A binder to this site on Spirosoma thioredoxin faced a mixed chemical problem. Aliphatic and aromatic side chains from strands and a neighbouring helix lay among arginine, lysine, glutamate and histidine, so nonpolar surface had to be covered without stranding polar groups. The binder was a nanobody (VHH). All structures and binding effects were predicted by computation, and none was measured.

Target sequence: MNTGRTKRLVPSVTLPVLLTFIPTDDKPYSAVQEMISELQYQLEGKIRVLKIEAAAHPAIVRSFGLQRLPAFILLLQGTELWRQEGMPNTSLLDLLPRNLLPA

Starting nanobody sequence: QVQLVEYGGGSVQAGGYLRLSCVASGSISSLQISGWYRQAPGKERELVASILDEEITFYADSVKGRFTISRDNAKNTVYLQMNSLKPEDTAVYYCAAQESGPFSTTYWGQGTQVTVSS

This is the structural model for those sequences.
């Protein structure tokens, strides 16, 4: 089993990061927050998730050229691997490129 | 509850350098979004640099190539190395850090003055 975690995982350099850009008008009970929580639960140990309140970080939003919110950007060591702009029609688990995540 | 304190401000001549430090009163490992903002007199506060997760950095166009943000979670400190300073860099510089979790809390420092003379 070549993915049996025999190799030491270096957490901060080997885990992808999912940036999640949350609209300002979202409230604690938003569908985006629930979607992120489900993803974190299912992918625990395989990705790191950062929540970004978009109104508080307009320069970061501009740096990614985001045109629609919410938005989701998967990064590995600063390299963008995948993005979703706008509310997805299905779960993020279905959309994420699972082949880009560690075993 | 985290308190942020900025150090390292001061006056320098154009072309000089300064290093700002932002020291947190508690662990910053859970504050995965941190950065430096600045506000010049009569202007709105603007982002200078951000660092996510100790390695993902963003810079305002006006400081790219001159400024470098970094953080050291073991020392609970965020740094801004400012090289090739220009008079337009004159401002009060504020540190900010954002808590991870369902509710984002942003913590701000009180600010440190940077003055760059011609």
């Amino acid at each position: 089993m070549n993915t049996g975690r025999t190799k030491r995982l270096v957490p901060s350099v080997t885990l992808p990061v999912l940036l999640t850009f949350i609209p300002t008008d979202d409230k604690p009970y938003s569908a985006v927050q629930e979607m992120i929580s489900e993803l974190q639960y299912q992918l625990e140990g395989k990705i790191r998730v950062l929540k970004i309140e978009a109104a508080a970080h307009p320069a970061i939003v501009r740096s990614f050229g985001l045109q629609r919110l919410p938005a989701f950007i998967l990064l590995l060591q600063g390299t963008e691997l995948w993005r979703q702009e706008g509310m997805p029609n299905t779960s993020l688990l279905d959309l994420l490129p699972r082949n880009l995540l560690p075993a | 509850q985290v308190q942020l304190v900025e150090y390292g401000g001061g006056s320098v001549q154009a072309g000089g350098y300064l290093r700002l430090s932002c020291v947190a009163s508690g662990s910053i490992s859970s504050l995965q979004i941190s950065g430096w903002y600045r506000q010049a007199p009569g202007k709105e506060r603007e982002l200078v640099a951000s660092i996510l997760d100790e390695e993902i950095t963003f810079y305002a166009d006006s400081v790219k190539g001159r400024f470098t943000i970094s953080r050291d979670n073991a020392k609970n400190t965020v740094y801004l190395q400012m090289n090739s300073l220009k008079p337009e860099d004159t401002a009060v510089y504020y540190c900010a850090a954002q808590e991870s979790g369902p509710f984002s809390t942003t913590y701000w420092g009180q600010g440190t003055q940077v003055t760059v003379s011609s």

Residues were numbered sequentially along each chain, not by an antibody scheme, and all replacements were in the nanobody. Initially, CDR1 Gln32 and Ile33 rested on target Leu50 and Ile52, respectively. In CDR2, Leu52, Ile56 and Phe58 covered mostly nonpolar surface, and Asp53 formed a salt bridge with target Arg48. Framework Tyr37 and CDR3 Gln98 hydrogen-bonded to target His57. Each variant was built on, and compared with, the best design up to that point, termed the template.

The first variant combined p.Glu55Ser in CDR2 with p.Gly101Asp, p.Pro102Glu and p.Phe103Ile in CDR3, and gave a predicted gain. Phe103 had lacked a stable contact, whereas Ile103 lay against target Ile22, Tyr29, Lys51 and Glu53. The other positions went from marginal contacts to no persistent ones. A branched aliphatic group plausibly suited target Ile22 and the carbon stems of its charged neighbours, although its contribution was not isolated. This variant became the template.

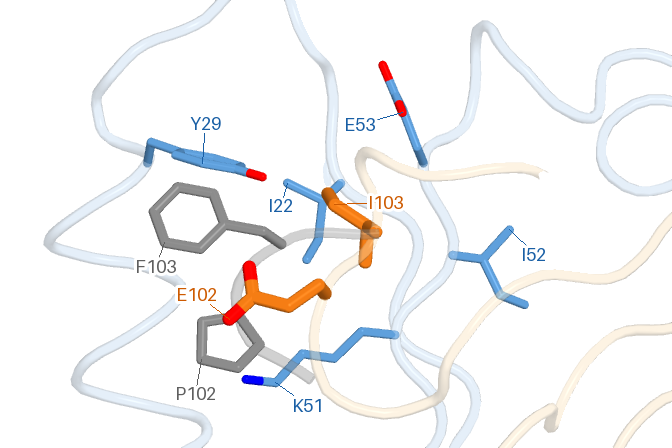
The p.Phe103Ile and p.Pro102Glu replacements near target Ile22, Tyr29, Lys51 and Glu53, with the old binder overlaid on the new pose (old side chains gray, new orange, target residues blue). Here and below, any dashes link polar atoms that lie close in one sampled model; the text goes by what most predictions agree on, which may be fewer bonds.

The CDR3 pair p.Glu99Asp and p.Ser104Gly produced a predicted gain. Neither acid at position 99 held a target contact. Ser104 had only grazed target Glu53, while Gly104 hydrogen-bonded to it through the backbone, perhaps because glycine let the loop approach more closely. Both replacements were retained.

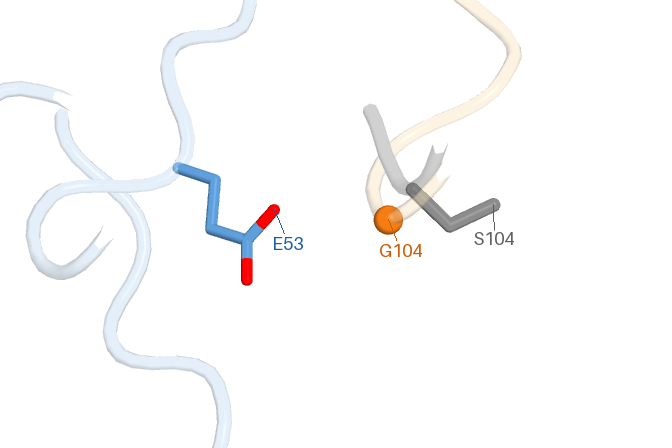
The p.Ser104Gly replacement beside target Glu53.

A large predicted loss followed p.Ile28Thr in CDR1 with p.Ile56Trp in CDR2. Position 28 stayed out of contact. Ile56 had touched target Val17 and Leu75; the bulkier indole kept Leu75 but exchanged Val17 for Phe64 and Gly78. Binder Gln32 gained a hydrogen bond to target Arg48 and Ile33 reached target Leu50, but the Gly104 bond disappeared. These mixed changes did not readily explain so large a loss.

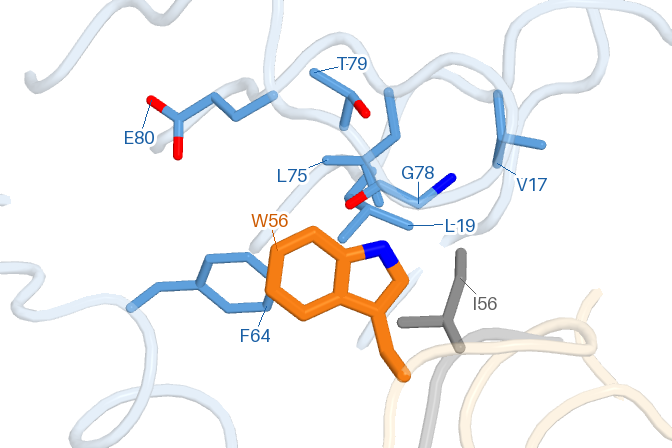
The p.Ile56Trp replacement near target Val17, Phe64, Leu75 and Gly78.

Combining p.Leu52Ile in CDR2 with p.Ser100Trp in CDR3 led to a large predicted loss, and the complex could not be modelled reliably. In the template, Leu52 had contacted target Leu19 and Ile60, while Ser100 lay against target Lys51 and hydrogen-bonded to its backbone. An indole may have been too bulky for that close approach to the strand.

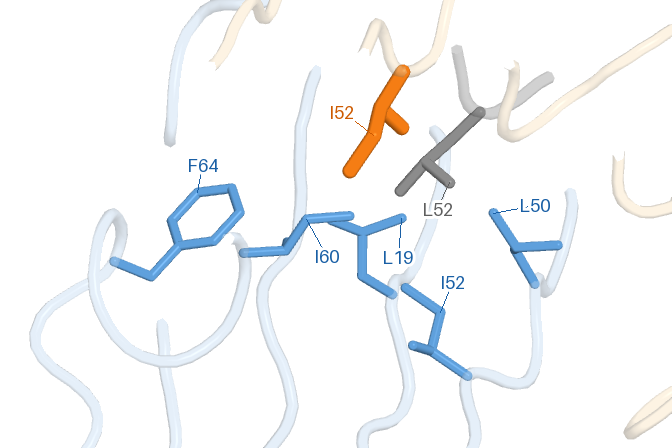
The p.Leu52Ile replacement near target Leu19, Leu50 and Ile60.

With p.Asp101Tyr and p.Ile103Glu in CDR3, the outcome was a predicted loss. Asp101, which in this template formed a salt bridge with target Lys51, gave way to a ring that covered target Ile22, Lys51 and Glu53 and hydrogen-bonded to target Gln33. Glu103 abandoned the same patch, where a carboxylate probably suited neither Ile22 nor the acidic Glu53. The pose shifted: binder Ser100 found new hydrogen bonds, but Gln98 and Gly104 lost theirs, and Ile33 moved from target Ile52 to His57.

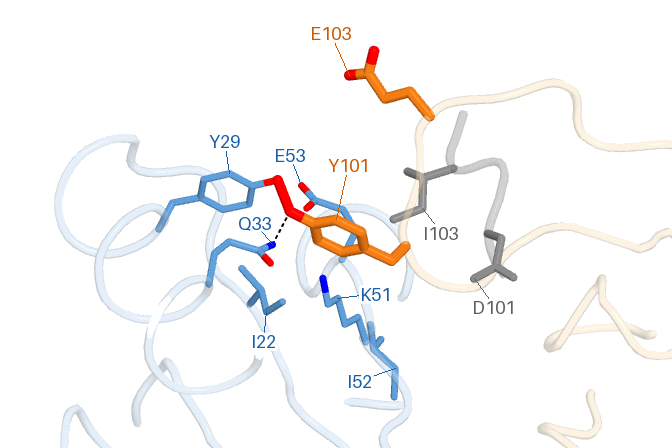
The p.Asp101Tyr and p.Ile103Glu replacements near target Ile22, Gln33, Lys51 and Glu53, with the old binder overlaid on the new pose.

The variant carrying p.Ile56Trp, p.Phe58Ile, p.Ser100Asp and p.Ile103Gln showed a large predicted loss. Trp56 reached target Phe64, Leu75, Gly78 and Thr79, while the smaller Ile58 kept target Ile60 and Ser63 but not Phe64. Asp100 and Gln103 both disengaged, and the Gln98 and Gly104 hydrogen bonds vanished. The nanobody shifted, making new contacts along the target helix, which apparently did not compensate for the release of CDR3.

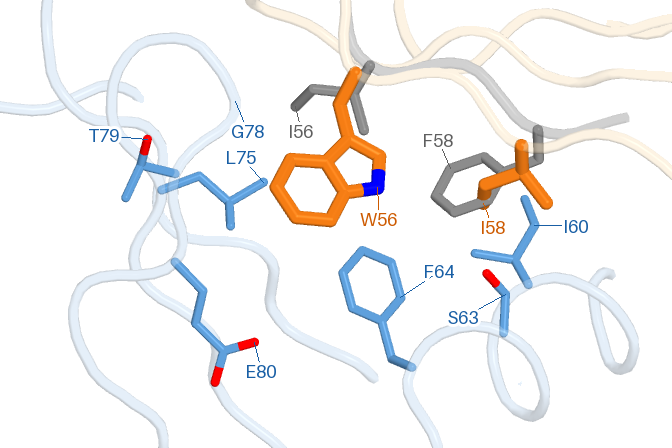
The p.Ile56Trp and p.Phe58Ile replacements near target Ile60, Ser63, Phe64 and Leu75.

The conservative CDR3 pair p.Ser100Thr and p.Ile103Leu gave a predicted loss. Thr100 only brushed target Lys51, without serine's hydrogen bond, and Leu103 kept target Ile22 and Lys51 but not Glu53. Binder Asp53 gained contact with target Val17. Altered branching may have loosened the CDR3 fit, though the replacements could not be assessed separately.

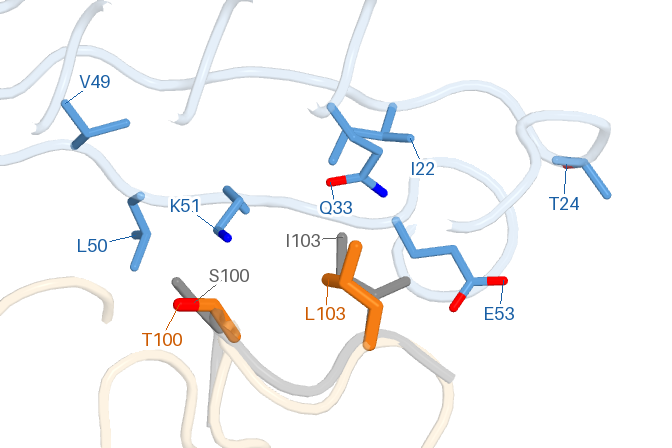
The p.Ile103Leu and p.Ser100Thr replacements near target Ile22, Lys51 and Glu53.

Introducing p.Asp53Asn in CDR2 and p.Ile103Pro in CDR3 resulted in a predicted loss. Neutral Asn53 still touched and hydrogen-bonded to target Arg48 but could not form a salt bridge. Pro103 merely skimmed the patch that isoleucine had covered. Either the missing charge or the shorter nonpolar reach could have been responsible.

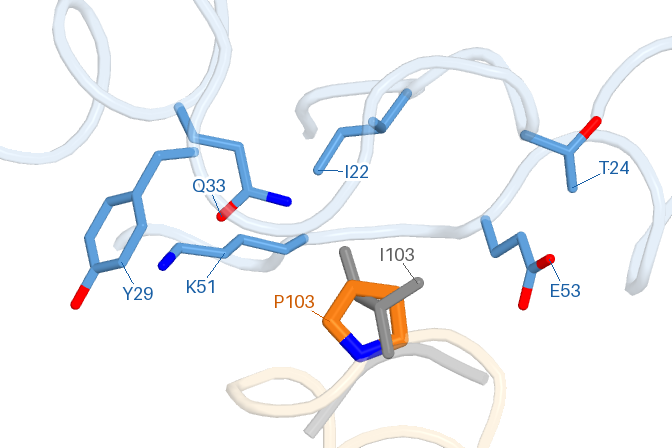
The p.Ile103Pro replacement near target Ile22, Gln33, Lys51 and Glu53.

Together, p.Ser50Val and p.Ile56Tyr in CDR2 and p.Gln98Leu and p.Ser100Val in CDR3 incurred a large predicted loss, leaving no dependable binding geometry. Ser50 had been marginal at target Ile60, and Ile56 had covered target Val17 and Leu75. Leucine and valine lacked the polar side chains with which Gln98 and Ser100 had bonded to target His57 and Lys51, a possible but unproven cause.

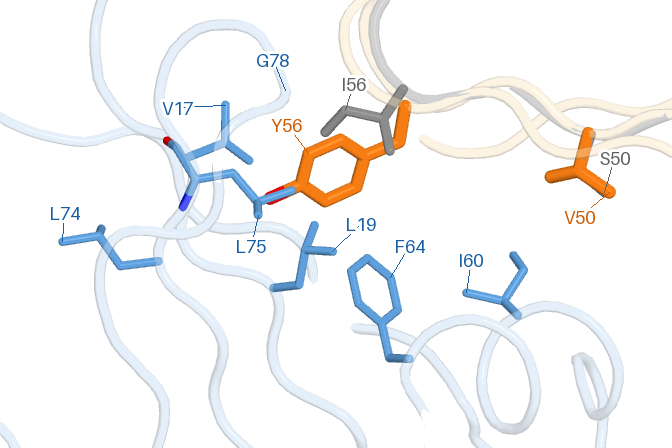
The p.Ile56Tyr and p.Ser50Val replacements near target Val17, Ile60 and Leu75, with the variant overlaid on the template pose.

For p.Ile33Arg in CDR1 with p.Gly104Leu in CDR3, a large loss was predicted, and the placement of the nanobody became uncertain. Arginine introduced a charge where isoleucine had met nonpolar target Ile52. Leucine added bulk where the glycine backbone had bonded to target Glu53. Either could have disrupted the interface.

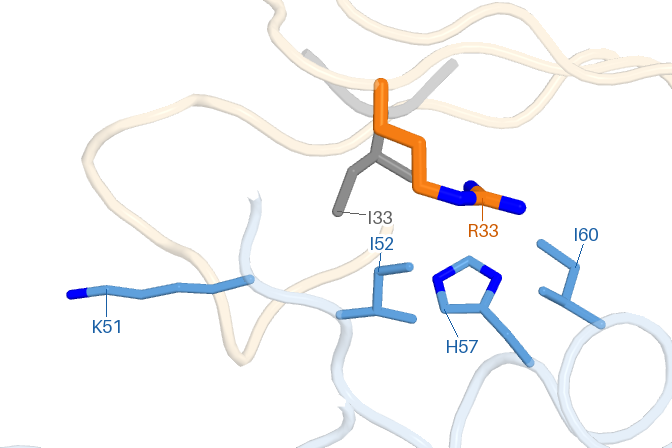
The p.Ile33Arg replacement near target Ile52, His57 and Ile60.

The CDR2 replacements p.Ile56Trp and p.Phe58Tyr yielded a predicted gain. Trp56 spread over target Ile60, Ser63, Phe64, Leu75 and Gly78, taking over the helix surface previously covered by Phe58, while Tyr58 moved to target Ala59 and Ser63. Binder Asp53 picked up target Val17, and Ser55 hydrogen-bonded to the backbone of target Gly78. Tryptophan had accompanied losses beside Phe58 and Ile58, suggesting that its value depended on its neighbour, although those variants also carried other replacements. The pair entered the template.

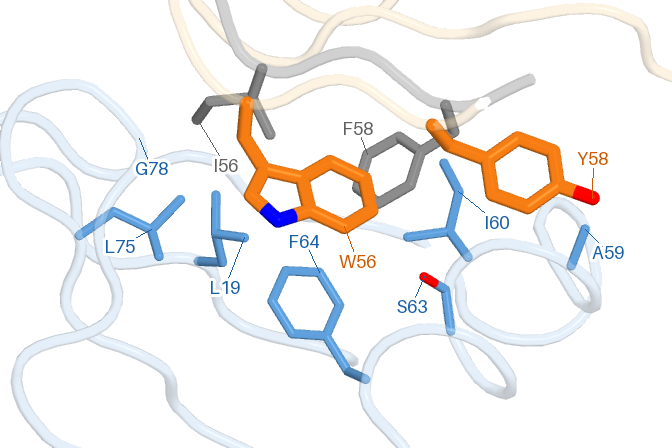
The p.Ile56Trp and p.Phe58Tyr replacements near target Ala59, Ile60, Phe64 and Leu75.

A variant with p.Ile33Leu, p.Glu54Asn, p.Gln98Trp and p.Ser100Thr, spanning all three CDRs, gave a large predicted loss. Leu33 kept target Ile52 but relinquished Leu50, and position 54 remained unengaged. Trp98 both touched and hydrogen-bonded to target His57, and Thr100 bonded to target Lys51 main chain to main chain. Binder Leu52 slid from target Ile60 to Leu50, and the Gly104 bond was lost. Poorer nonpolar packing may have outweighed the added ring contact.

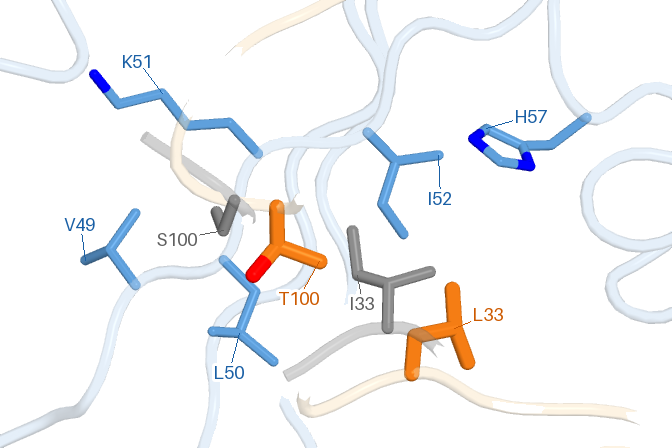
The p.Ser100Thr and p.Ile33Leu replacements near target Leu50, Lys51, Ile52 and His57.

Applied alone, p.Ile33Leu and p.Ser100Thr produced a large predicted loss, with no trustworthy model of the complex. In the template, both positions had touched target Leu50, with Ile33 also on target Ile52 and Ser100 bonded to target Lys51. Changing the branching of both residues against the same strand seemed enough to upset the fit.

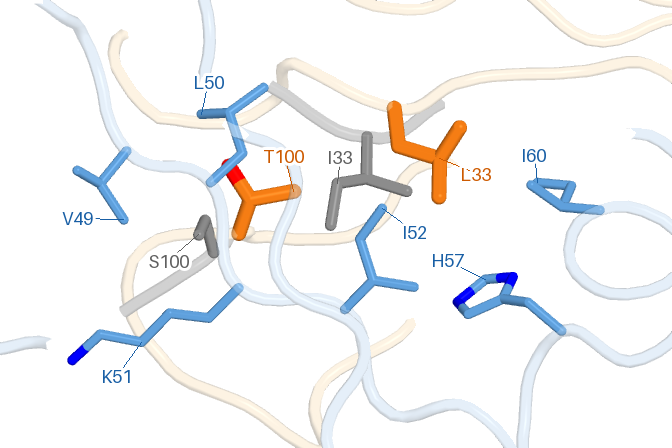
The p.Ile33Leu and p.Ser100Thr replacements near target Leu50, Lys51 and Ile52.

A large predicted loss attended p.Ser55Arg in CDR2 with p.Ser100Asn in CDR3, and no reliable pose emerged. Ser55 had rested against target Gln77 and bonded to the Gly78 backbone, much as Ser100 had at target Lys51. Longer side chains may not have fitted so near the target main chain.

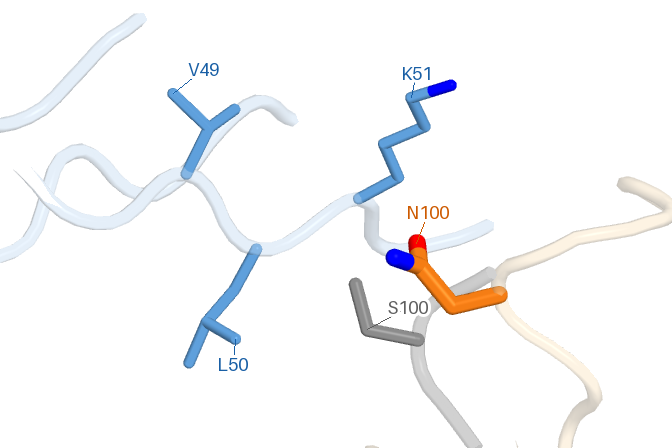
The p.Ser100Asn replacement near target Val49, Leu50 and Lys51.

The CDR2 pair p.Asp53Glu and p.Ser55Asn registered a large predicted loss, with the binding mode unresolved. Glutamate preserved the charge that had paired with target Arg48 but extended it by a methylene, and asparagine enlarged the residue beside target Gln77 and Gly78. Reach therefore appeared to matter at one or both positions.

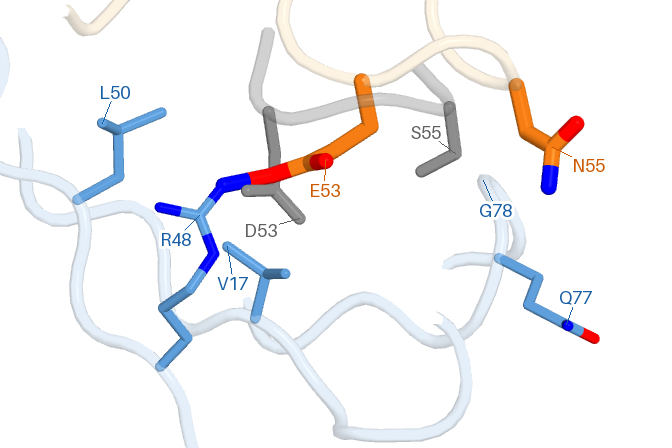
The p.Asp53Glu and p.Ser55Asn replacements near target Arg48, Gln77 and Gly78.

Combining p.Gln32Gly, p.Leu52Ile, p.Gln98Tyr and p.Ser100Thr brought a predicted gain. Gly32 largely gave up glutamine's contact with target Leu50, while binder Ser29 gained a backbone hydrogen bond to target Arg48 and Ile33 reached target His57 and Ile60. Binder Ile52 kept target Leu19 and Ile60. Tyr98 exchanged a hydrogen bond for ring packing against target His57, and Thr100 touched target Leu50 and bonded to Lys51 through both backbones. The Gly104 bond and the Asp53 contact with target Val17 were lost. Removing the side chain at position 32 may have let CDR1 settle closer, providing a context that tolerated binder Ile52 and Thr100, both previously seen only in losses. All four were carried forward.

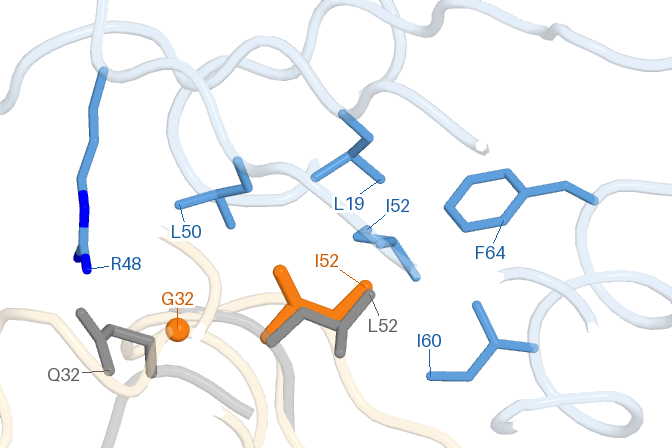
The p.Leu52Ile and p.Gln32Gly replacements near target Leu19, Arg48, Leu50 and Ile60.

In CDR1, p.Ser29Thr with p.Gly32Val gave a large predicted loss. Val32 pressed against target Arg48 and Leu50, but Thr29 lacked the backbone hydrogen bond to Arg48. Binder Ile33 withdrew from target His57 and Ile60, and Thr100 lost its bond to target Lys51, although Tyr58 touched target Ser63. The added bulk probably held the loop away, trading several interactions for local packing.

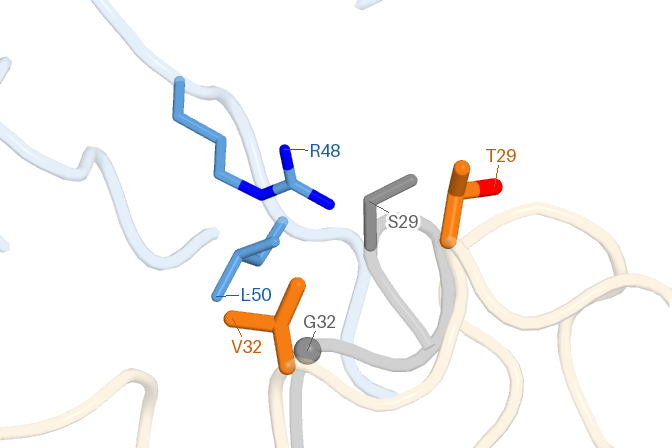
The p.Gly32Val and p.Ser29Thr replacements near target Arg48 and Leu50.

The replacements p.Ser50Pro and p.Ser55Arg in CDR2, with p.Thr100Lys and p.Asp101Met in CDR3, led to a large predicted loss and no credible docked arrangement. Ser50 and Asp101 had made only glancing contacts, whereas Ser55 and Thr100 had bonded to the target backbone. Long cations at those close approaches, the removal of an acid near target Lys51, or distortion by proline could each have contributed.

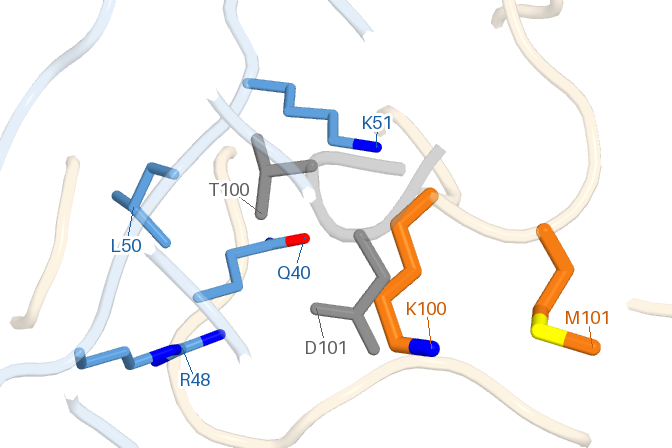
The p.Thr100Lys and p.Asp101Met replacements near target Arg48, Leu50 and Lys51, with the variant overlaid on the template pose.

The best design overall was the template that had incorporated p.Gln32Gly, p.Leu52Ile, p.Gln98Tyr and p.Ser100Thr on top of the earlier retained replacements. It showed a large predicted gain over the starting nanobody and a confidently modelled interface, in which Glu102 formed a salt bridge with target Lys51.

Final nanobody sequence: QVQLVEYGGGSVQAGGYLRLSCVASGSISSLGISGWYRQAPGKERELVASIIDESWTYYADSVKGRFTISRDNAKNTVYLQMNSLKPEDTAVYYCAAYDTDEIGTTYWGQGTQVTVSS

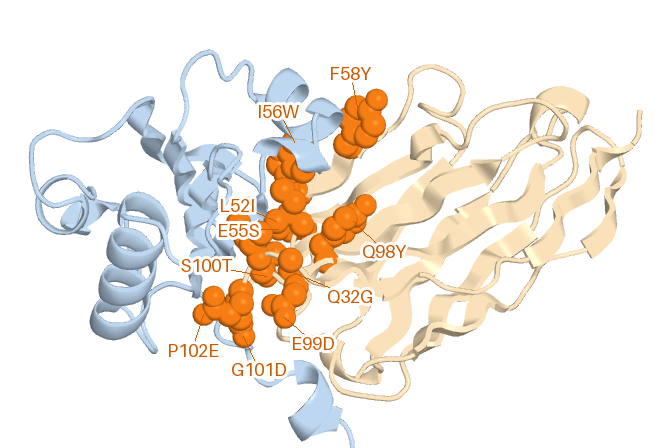
The whole final complex, with the target pale blue, the binder pale orange and side chains differing from the start shown as orange spheres.

Overall, the predictions favored closely fitted nonpolar contacts bordered by small polar residues, although no replacement was tested singly. Binder Ile33 covered target Ile52, His57 and Ile60; an aliphatic residue at position 52 met target Leu19 and Ile60; and Ile103 covered the patch around target Ile22. Trp56, accompanied by Tyr58, spanned the target helix and Leu75, while Tyr98 lay against target His57. Short Asp53 was favored opposite target Arg48, and an acid at position 101 or 102 near target Lys51. Small residues were favored at the closest approaches: Ser29, Gly32, Ser55, Gly104, and serine or, in the right context, threonine at position 100. The predictions argued against bulk at those sites, against charged, polar or differently shaped substitutes for Ile33 and Ile103, and against neutralizing or lengthening Asp53. Framework Arg71 remained close to target Arg48, a possible charge repulsion that was left untested.